User: What is the starting design, and how does it sit?

Reply: The target is a polyketide cyclase/dehydrase/lipid transport protein from Promicromonosporaceae: MSGASTSGSGASGGNSSGPRRYRDVRAIPVGAPPEAVWRAVLDQVEVLGRPSWYVWLIGCRDRRAEGPRPLRPGSVVPGFRVTAADPPARLVLDGVHRFSVYTLTFLLLPDDDGGTRLEAHTDATFPGVLGAVYRLLVIDSGIHKIATRSIVTRVRRRTGPATG

The starting design is a 78-residue minibinder: DEEEEEEEELKRELPRPLRIFVRVAEILIRLARRLLRRGEDDPDGGEGSEEVRRIIFDMFVIYASFAGEIIYVIRQLQ

Folding the sequences together gives this model.
């Protein structure tokens, strides 16, 4: 039961990786230049973190905020580690816990009007039967899409005009 | 305002995951009871009883992770 072998039905090669992959892209326009959106993304990433009880319970590799600031490769927030930072265009975070291996990528693409197209890319796999159950409840229920949309919306809010 | 409309849309989408959350809790409670009864029916207790406890713990962790995502979203909409 602990092996990586197939269950014995006439399966094709590569059964362990293909269609169990979840990919999602959320994109919004932001009326601020990429440099301002970059700062807002960094600030929002600092508050992506979940409570410490959740992080420990679910078995996240990356459990508490540490590492260099401003965020760059090697920086950690609860649940995520930065693996690439190309300011002001691209920030890549990855993570792993008991039920999922995942990557969150922010892309900041300049628009013609001086604004920015902010994209949040999610790429995740859910190994094993428990991973599939986790995916069903967390992804297929719709709650993850709501969470991702709220993240990009809050980045945009951080760039909104301040009075004064 | 566009931001307020987006937040209202997100709030309208939230009841579905909440209904699933409640229904899943009922299913998990019933399943845990069935698994615990099987564990009690195996009085030698060894590998079978520990496996049942592990499965129940993993089910609880997955459910708690679902709760954690819901709590996170609710906080973001406040």
């Amino acid at each position: 039961m602990s092996g990586a072998s197939t269950s014995g039905s006439g399966a094709s090669g590569g059964n362990s990786s293909g269609p169990r992959r979840y990919r999602d892209v959320r994109a919004i326009p932001v009326g601020a230049p990429p440099e301002a959106v970059w700062r807002a993304v960094l600030d929002q990433v600092e508050v992506l973190g979940r409570p410490s009880w959740y992080v420990w319970l679910i078995g996240c590799r990356d459990r508490r905020a540490e590492g260099p600031r401003p965020l760059r490769p090697g920086s950690v927030v609860p649940g995520f580690r930065v693996t690439a930072a190309d300011p002001p265009a691209r920030l890549v975070l990855d993570g792993v816990h008991r039920f999922s291996v995942y990557t969150l990528t922010f892309l900041l693409l300049p628009d013609d009007d001086g604004g920015t197209r902010l994209e949040a890319h999610t790429d995740a796999t859910f190994p094993g039967v428990l991973g599939a159950v986790y995916r069903l409840l967390v992804i297929d229920s719709g709650i993850h899409k709501i969470a991702t949309r709220s993240i990009v919306t809050r980045v945009r809010r951080r760039t909104g005009p301040a009075t004064g | 305002d566009e931001e307020e409309e987006e937040e209202e849309e997100l709030k309208r989408e939230l009841p579905r995951p909440l209904r699933i959350f409640v229904r899943v809790a009922e299913i998990l409670i019933r399943l845990a009871r069935r698994l615990l009864r099987r564990g009690e029916d195996d009085p030698d207790g060894g590998e079978g009883s520990e496996e049942v406890r592990r499965i129940i713990f993993d089910m609880f962790v997955i459910y708690a992770s679902f709760a954690g995502e819901i709590i996170y979203v609710i906080r973001q909409l406040q």

Its first helix sets acidic side chains against target Arg149 and Arg157, while its second covers a largely hydrophobic surface including target Leu57, Phe99, Tyr134 and Ile143. All structures and binding effects here are predicted, not measured. Mutated residues are always the binder's, and the partners they touch are the target's.

User: Arg16 hydrogen-bonds to Ser141's backbone, Tyr72 touches Ala147, and Gln76 hydrogen-bonds to Arg154. Does R16Y+Y72L+Q76Y favour binding or disfavour it?

Reply: The prediction strongly disfavours it, and no reliable pose emerges. Losing those hydrogen bonds may contribute.

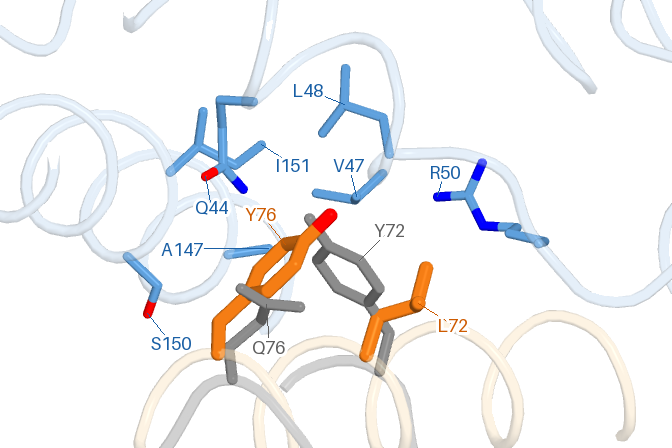
Q76Y and Y72L near target Leu48 and Ala147, with old side chains gray, new ones orange and target residues blue. Only one of the repeated predictions is pictured each time, with dashes for its possible hydrogen bonds; the discussion ignores those that don't recur across predictions.

User: Leu10 contacts Ile146, Ile62 contacts Phe99 and Tyr134, and Ser65 contacts Tyr54 and Ile58. Does L10I+I62M+S65D leave binding intact?

Reply: No, predicted binding suffers badly, with no dependable placement. Burying aspartate among hydrophobic residues is one plausible cost.

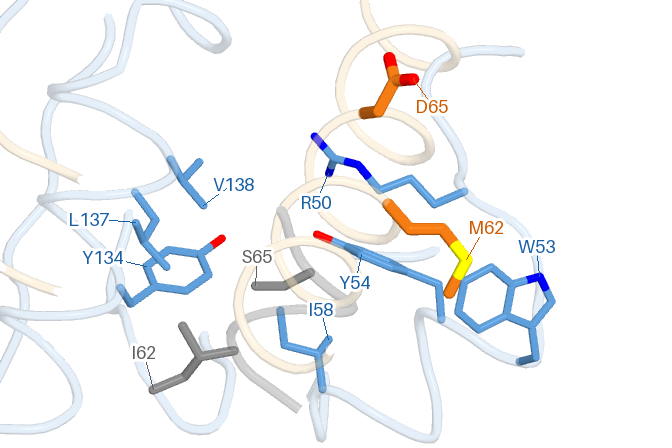
I62M and S65D overlaid on the earlier pose, near target Tyr54 and Tyr134.

User: Glu3 only grazes Arg156 and Arg157. Would switching to E3D improve our hit?

Reply: Yes, a predicted improvement, making this the working design. Asp3 contacts Thr153 and Arg157 and forms a salt bridge with Arg156; the shorter side chain probably positions its charge better. Binder Glu2 and Glu7 also gain salt bridges.

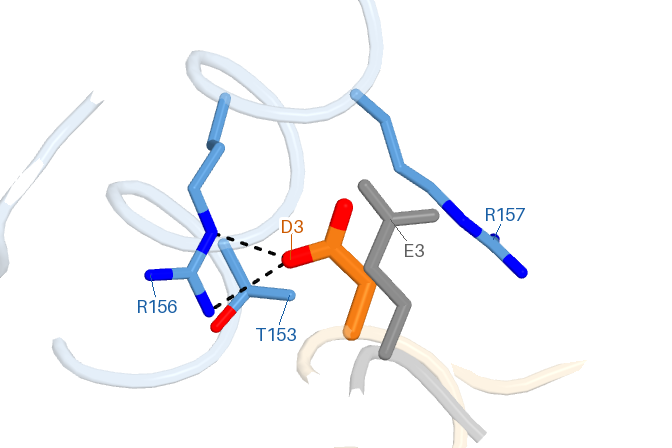
E3D beside target Thr153, Arg156 and Arg157.

User: Glu7 now pairs with Arg154 and Arg157, Met59 touches Val133, and Tyr72 touches Leu48. Is E7Y+M59L+Y72F a better binder than the working design?

Reply: No, it's predicted to be far poorer, with no trustworthy pose. Tyrosine may fit badly among the arginines, but no mutation is isolated.

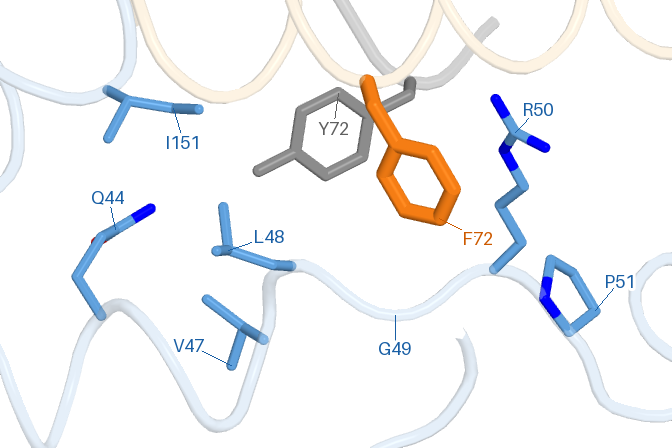
Y72F overlaid on the earlier pose, near target Leu48 and Arg50.

User: Glu6 pairs with Arg149, Pro17 rests on Ile143, and Gly68 brushes Tyr54. Is E6T+P17D+G68L favourable?

Reply: It's strongly disfavoured in the model, which cannot place it confidently. Removing a salt bridge and putting charge beside Ile143 could both hurt.

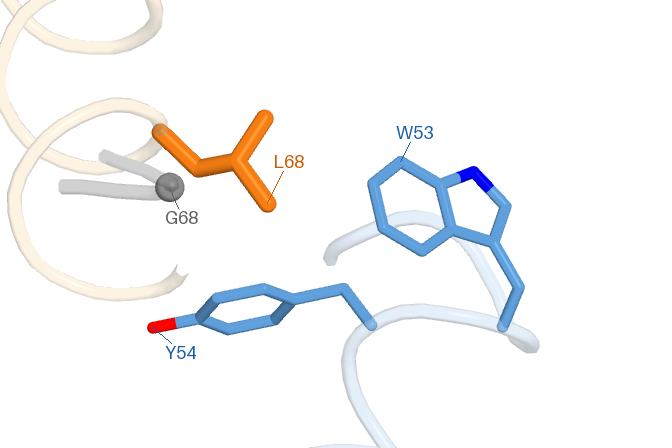
G68L beside target Trp53 and Tyr54.

User: Ile70 lies against Ile143. Does binding survive I70L?

Reply: It's predicted to be impaired. Leu70 still touches Ile143, so the contacts don't explain the loss; isoleucine's branching may simply fit better.

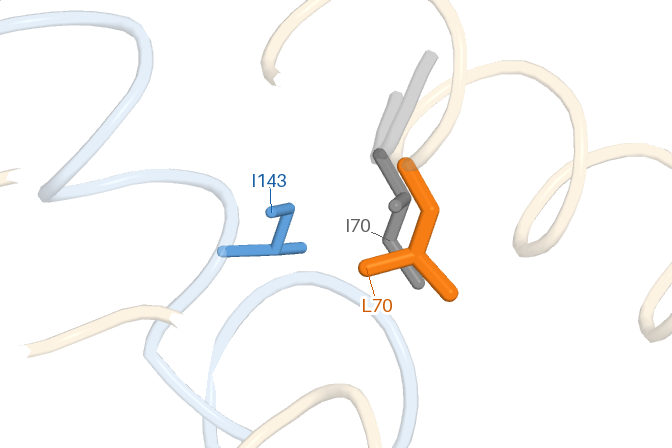
I70L beside target Ile143.

User: Glu7 pairs with two arginines, Pro17 meets Ile143, and Glu69 pairs with Arg50. Would adopting E7S+P17A+E69F help?

Reply: No, a large predicted setback, without a credible pose. Stripping salt bridges from both helices may be responsible.

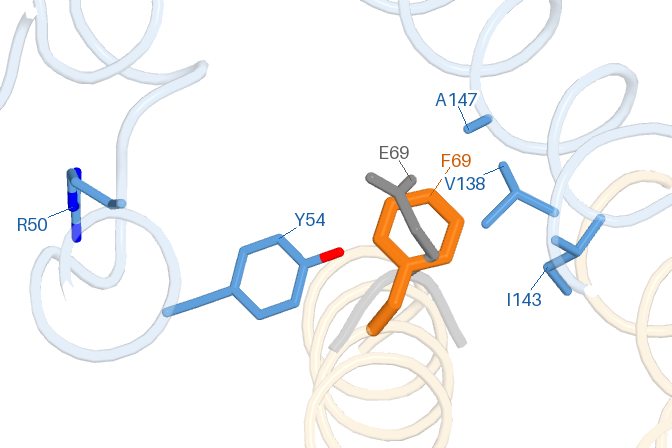
E69F near target Arg50, Tyr54 and Ile143.

User: Glu6 pairs with Arg149, Leu10 covers Ile146, and Ser65 meets Tyr54 and Tyr134. Does E6L+L10E+S65T beat the working design?

Reply: No, its computed binding is much poorer and its placement uncertain. Swapping acidic and hydrophobic positions probably mismatches both with their partners.

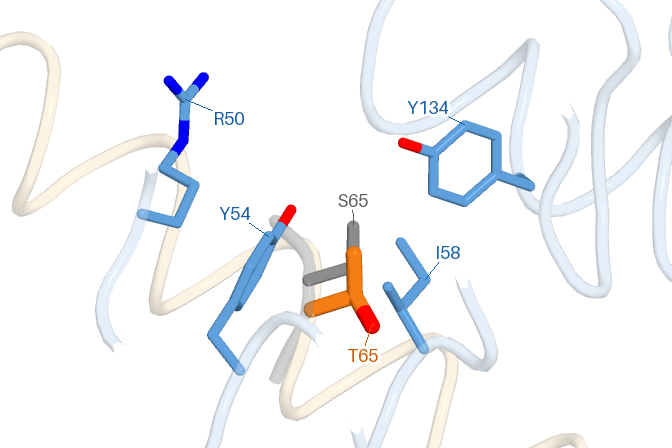
S65T near target Tyr54, Ile58 and Tyr134.

User: Glu7 bridges Arg154 and Arg157, Ile20 touches Ser141, and Tyr72 touches Leu48. Which way does E7V+I20V+Y72F move binding?

Reply: The prediction favours it, and it becomes the working design. Val7 gives up the salt bridges, Val20 still meets Ser141, and Phe72 reaches Leu48, Arg50, Ala147 and Ile151. That broader packing may help, though credit can't be assigned individually.

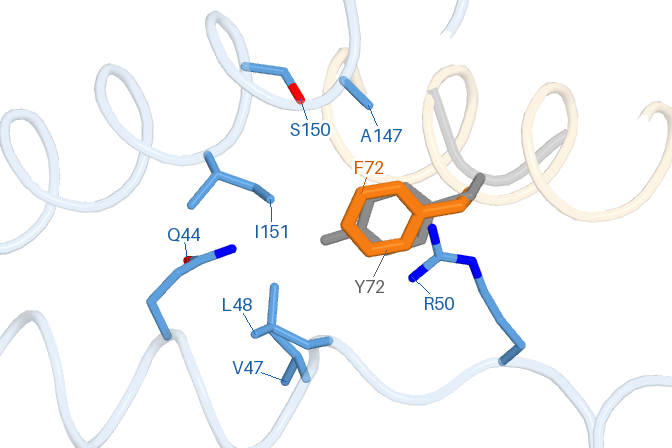
Y72F among target Leu48, Arg50, Ala147 and Ile151.

User: Asp3 pairs with Arg156, Val7 skims Thr153, and Ala64 skims Trp53 and Leu57. Does D3Y+V7E+A64V preserve binding?

Reply: No, predicted binding drops sharply. Glu7 regains Arg157 and Val64 presses against Trp53 and Leu57, but Tyr3 keeps only an uncharged contact with Arg156. Binder Glu2 loses Arg156, and binder Glu6 shifts there from Arg149. Disrupting this charge network probably outweighs the gains.

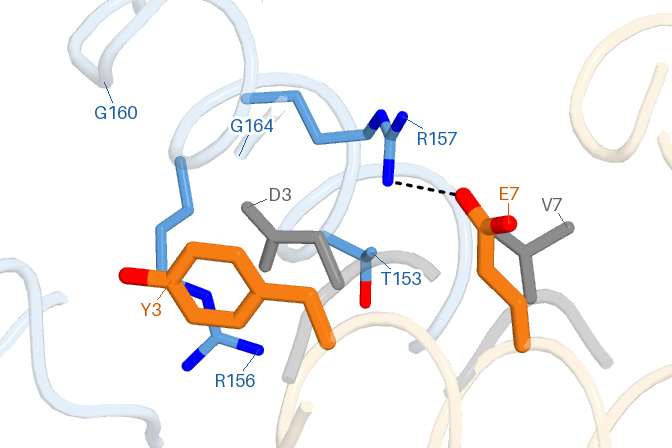
D3Y and V7E near target Thr153, Arg156 and Arg157.

User: Glu6 pairs with Arg149, Leu10 contacts Ile146, and Ala64 lightly touches Trp53. Would E6P+L10I+A64D be an upgrade?

Reply: No, a major modelled setback, with no convincing pose. Proline removes a charge and may distort the helix, while aspartate may suit its hydrophobic neighbours poorly.

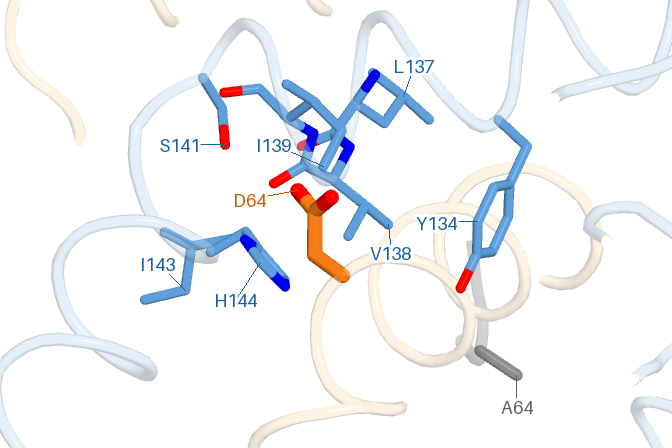
A64D overlaid on the earlier pose, with target Tyr134, Leu137 and Val138.

User: Glu6 touches Thr153 as well as Arg149. Is E6V alone a better binder?

Reply: No, it's predicted to be far poorer and cannot be placed reliably. Every candidate replacing Glu6 fares badly, and this one isolates the position, suggesting that its salt bridge matters.

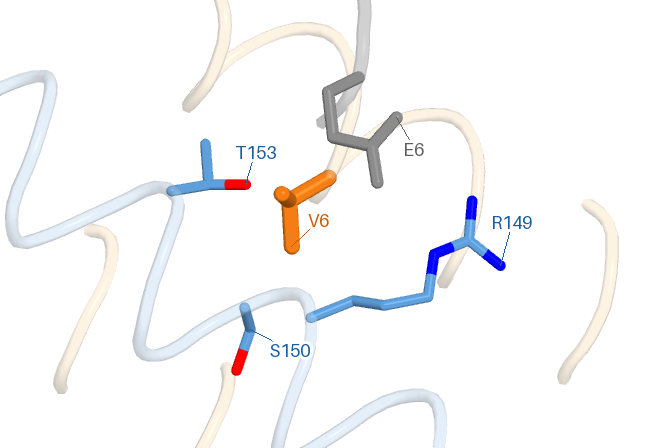
E6V overlaid on the earlier pose, near target Arg149 and Thr153.

User: Val7 grazes Thr153, Glu9 pairs with Arg149, and Phe72 nestles against Leu48 and Ile151. Does V7M+E9H+F72Y help or hinder binding?

Reply: Neither, it seems from the prediction, so the working design stays. Met7 contacts Thr153 and Arg154, His9 loses the salt bridge, and Tyr72 retains only Arg50. Binder Glu4 gains a bridge to Arg157, so gains may offset losses.

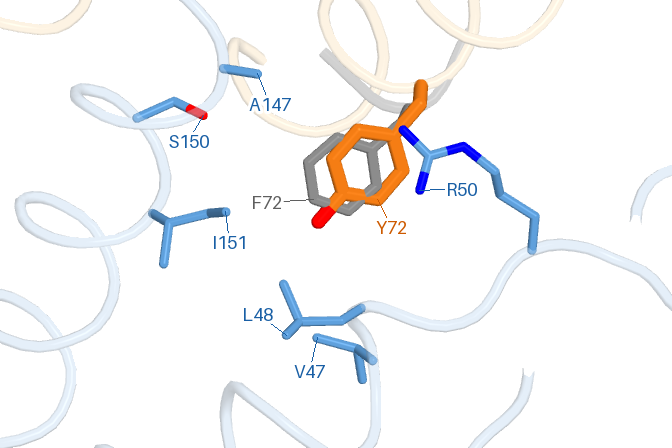
F72Y near target Leu48, Arg50 and Ile151.

User: Val7 skims Thr153, Leu14 skims Ile143 and Ile146, and Phe60 leans on Leu57. Does V7T+L14Q+F60M leave binding intact?

Reply: No, computed binding is severely impaired, leaving the pose unresolved. Two of these contacts are marginal, so they explain little; weaker packing within the binder is possible.

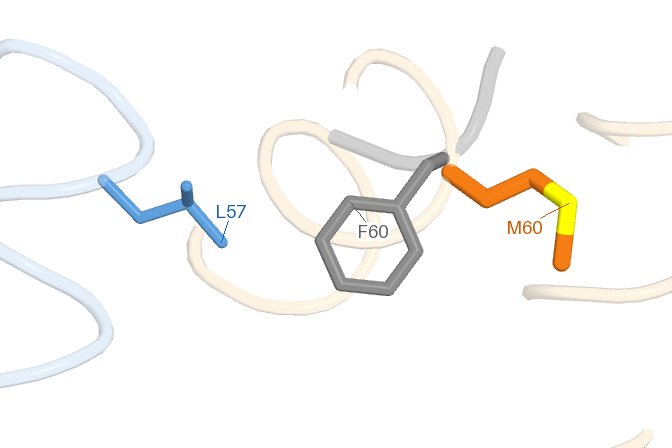
F60M overlaid on the earlier pose, beside target Leu57.

User: Ala64 brushes Trp53, Phe66 covers Leu137 and Ile143, and Phe72 meets Leu48 and Ile151. Would moving to A64V+F66L+F72M improve things?

Reply: No, a large predicted setback, lacking a dependable pose. Losing two aromatic rings may leave hydrophobic surface poorly covered, although A64V also appears in another poor candidate.

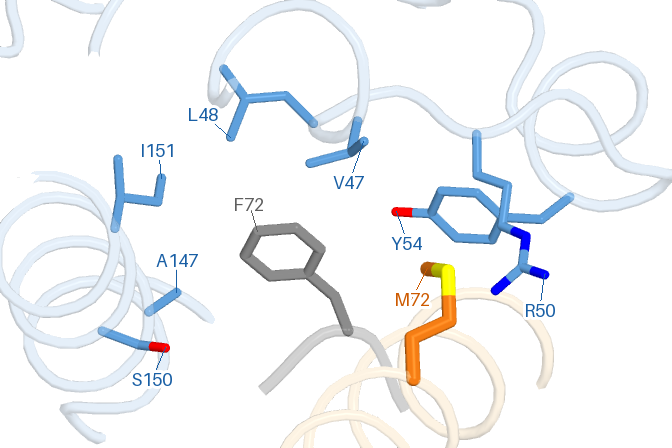
F72M near target Leu48, Ala147 and Ile151.

User: Glu4 grazes Arg157, Ile62 sits among Phe99, Leu130 and Tyr134, and Ser65 meets Tyr54. Does E4S+I62S+S65P outperform the working design?

Reply: No, it's expected to bind far worse, and no clear pose emerges. Ser62 would surrender hydrophobic packing, and Pro65 could kink the helix.

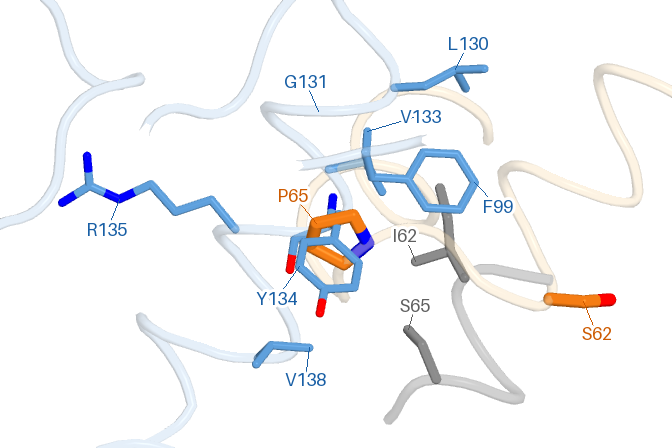
S65P and I62S overlaid on the earlier pose, near target Phe99 and Tyr134.

User: Met59 has no steady partner, Val61 touches Leu57 and Phe99, and Gly68 brushes Arg50 and Tyr54. Does M59L+V61A+G68H favour binding?

Reply: The prediction favours it, and it becomes the working design. Leu59 grazes Leu130 and Val133, Ala61 keeps both partners, and His68 reaches Arg50, Pro51, Trp53 and Tyr54. Binder Asp58 gains a salt bridge to Arg98, and binder Ser65 a hydrogen bond to Tyr54. Histidine may fill unused space while alanine lets the helix settle, but their contributions aren't separated.

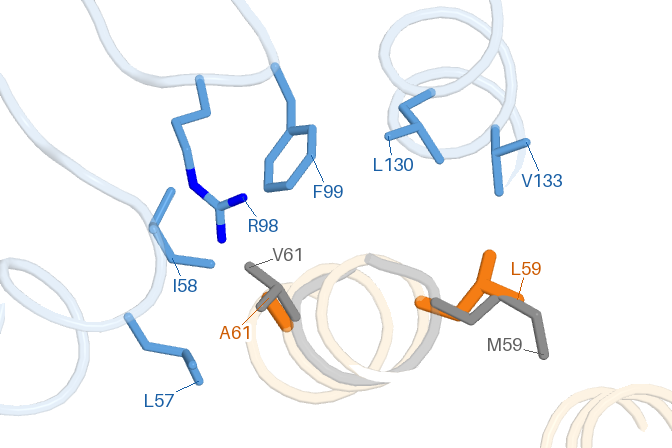
V61A and M59L near target Leu57, Phe99, Leu130 and Val133.

User: Which design is best overall?

Reply: The one carrying E3D+E7V+I20V+M59L+V61A+G68H+Y72F, predicted to bind far better than the start, with a confidently modelled interface: DEDEEEVEELKRELPRPLRVFVRVAEILIRLARRLLRRGEDDPDGGEGSEEVRRIIFDLFAIYASFAHEIIFVIRQLQ

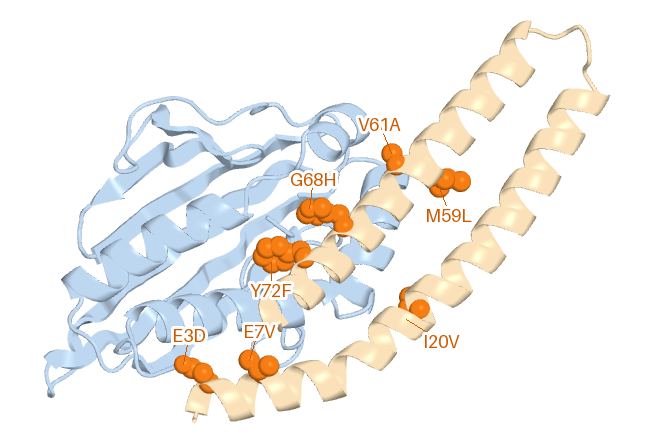
The final complex, with the target pale blue, the binder pale orange and changed side chains as orange spheres.

User: What does this target want from a binder?

Reply: The predictions favour acidic residues on the first helix, especially Asp3 facing target Arg156 and Glu6 facing target Arg149, next to hydrophobic Leu10. Position 7 can do without charge.

On the second helix, they favour hydrophobic Ile62, Phe66 and Ile70 against the target surface spanning Phe99, Tyr134, Leu137 and Ile143, with small residues at 61 and 65. Binder Asp58 and Glu69 pair with target Arg98 and Arg50, while rings at 68 and 72 extend the packing.

They discourage replacing Glu6 or swapping Ile70 for leucine. Less certainly, since those mutations come in groups, they discourage new helix prolines and charged or polar residues at the hydrophobic contacts.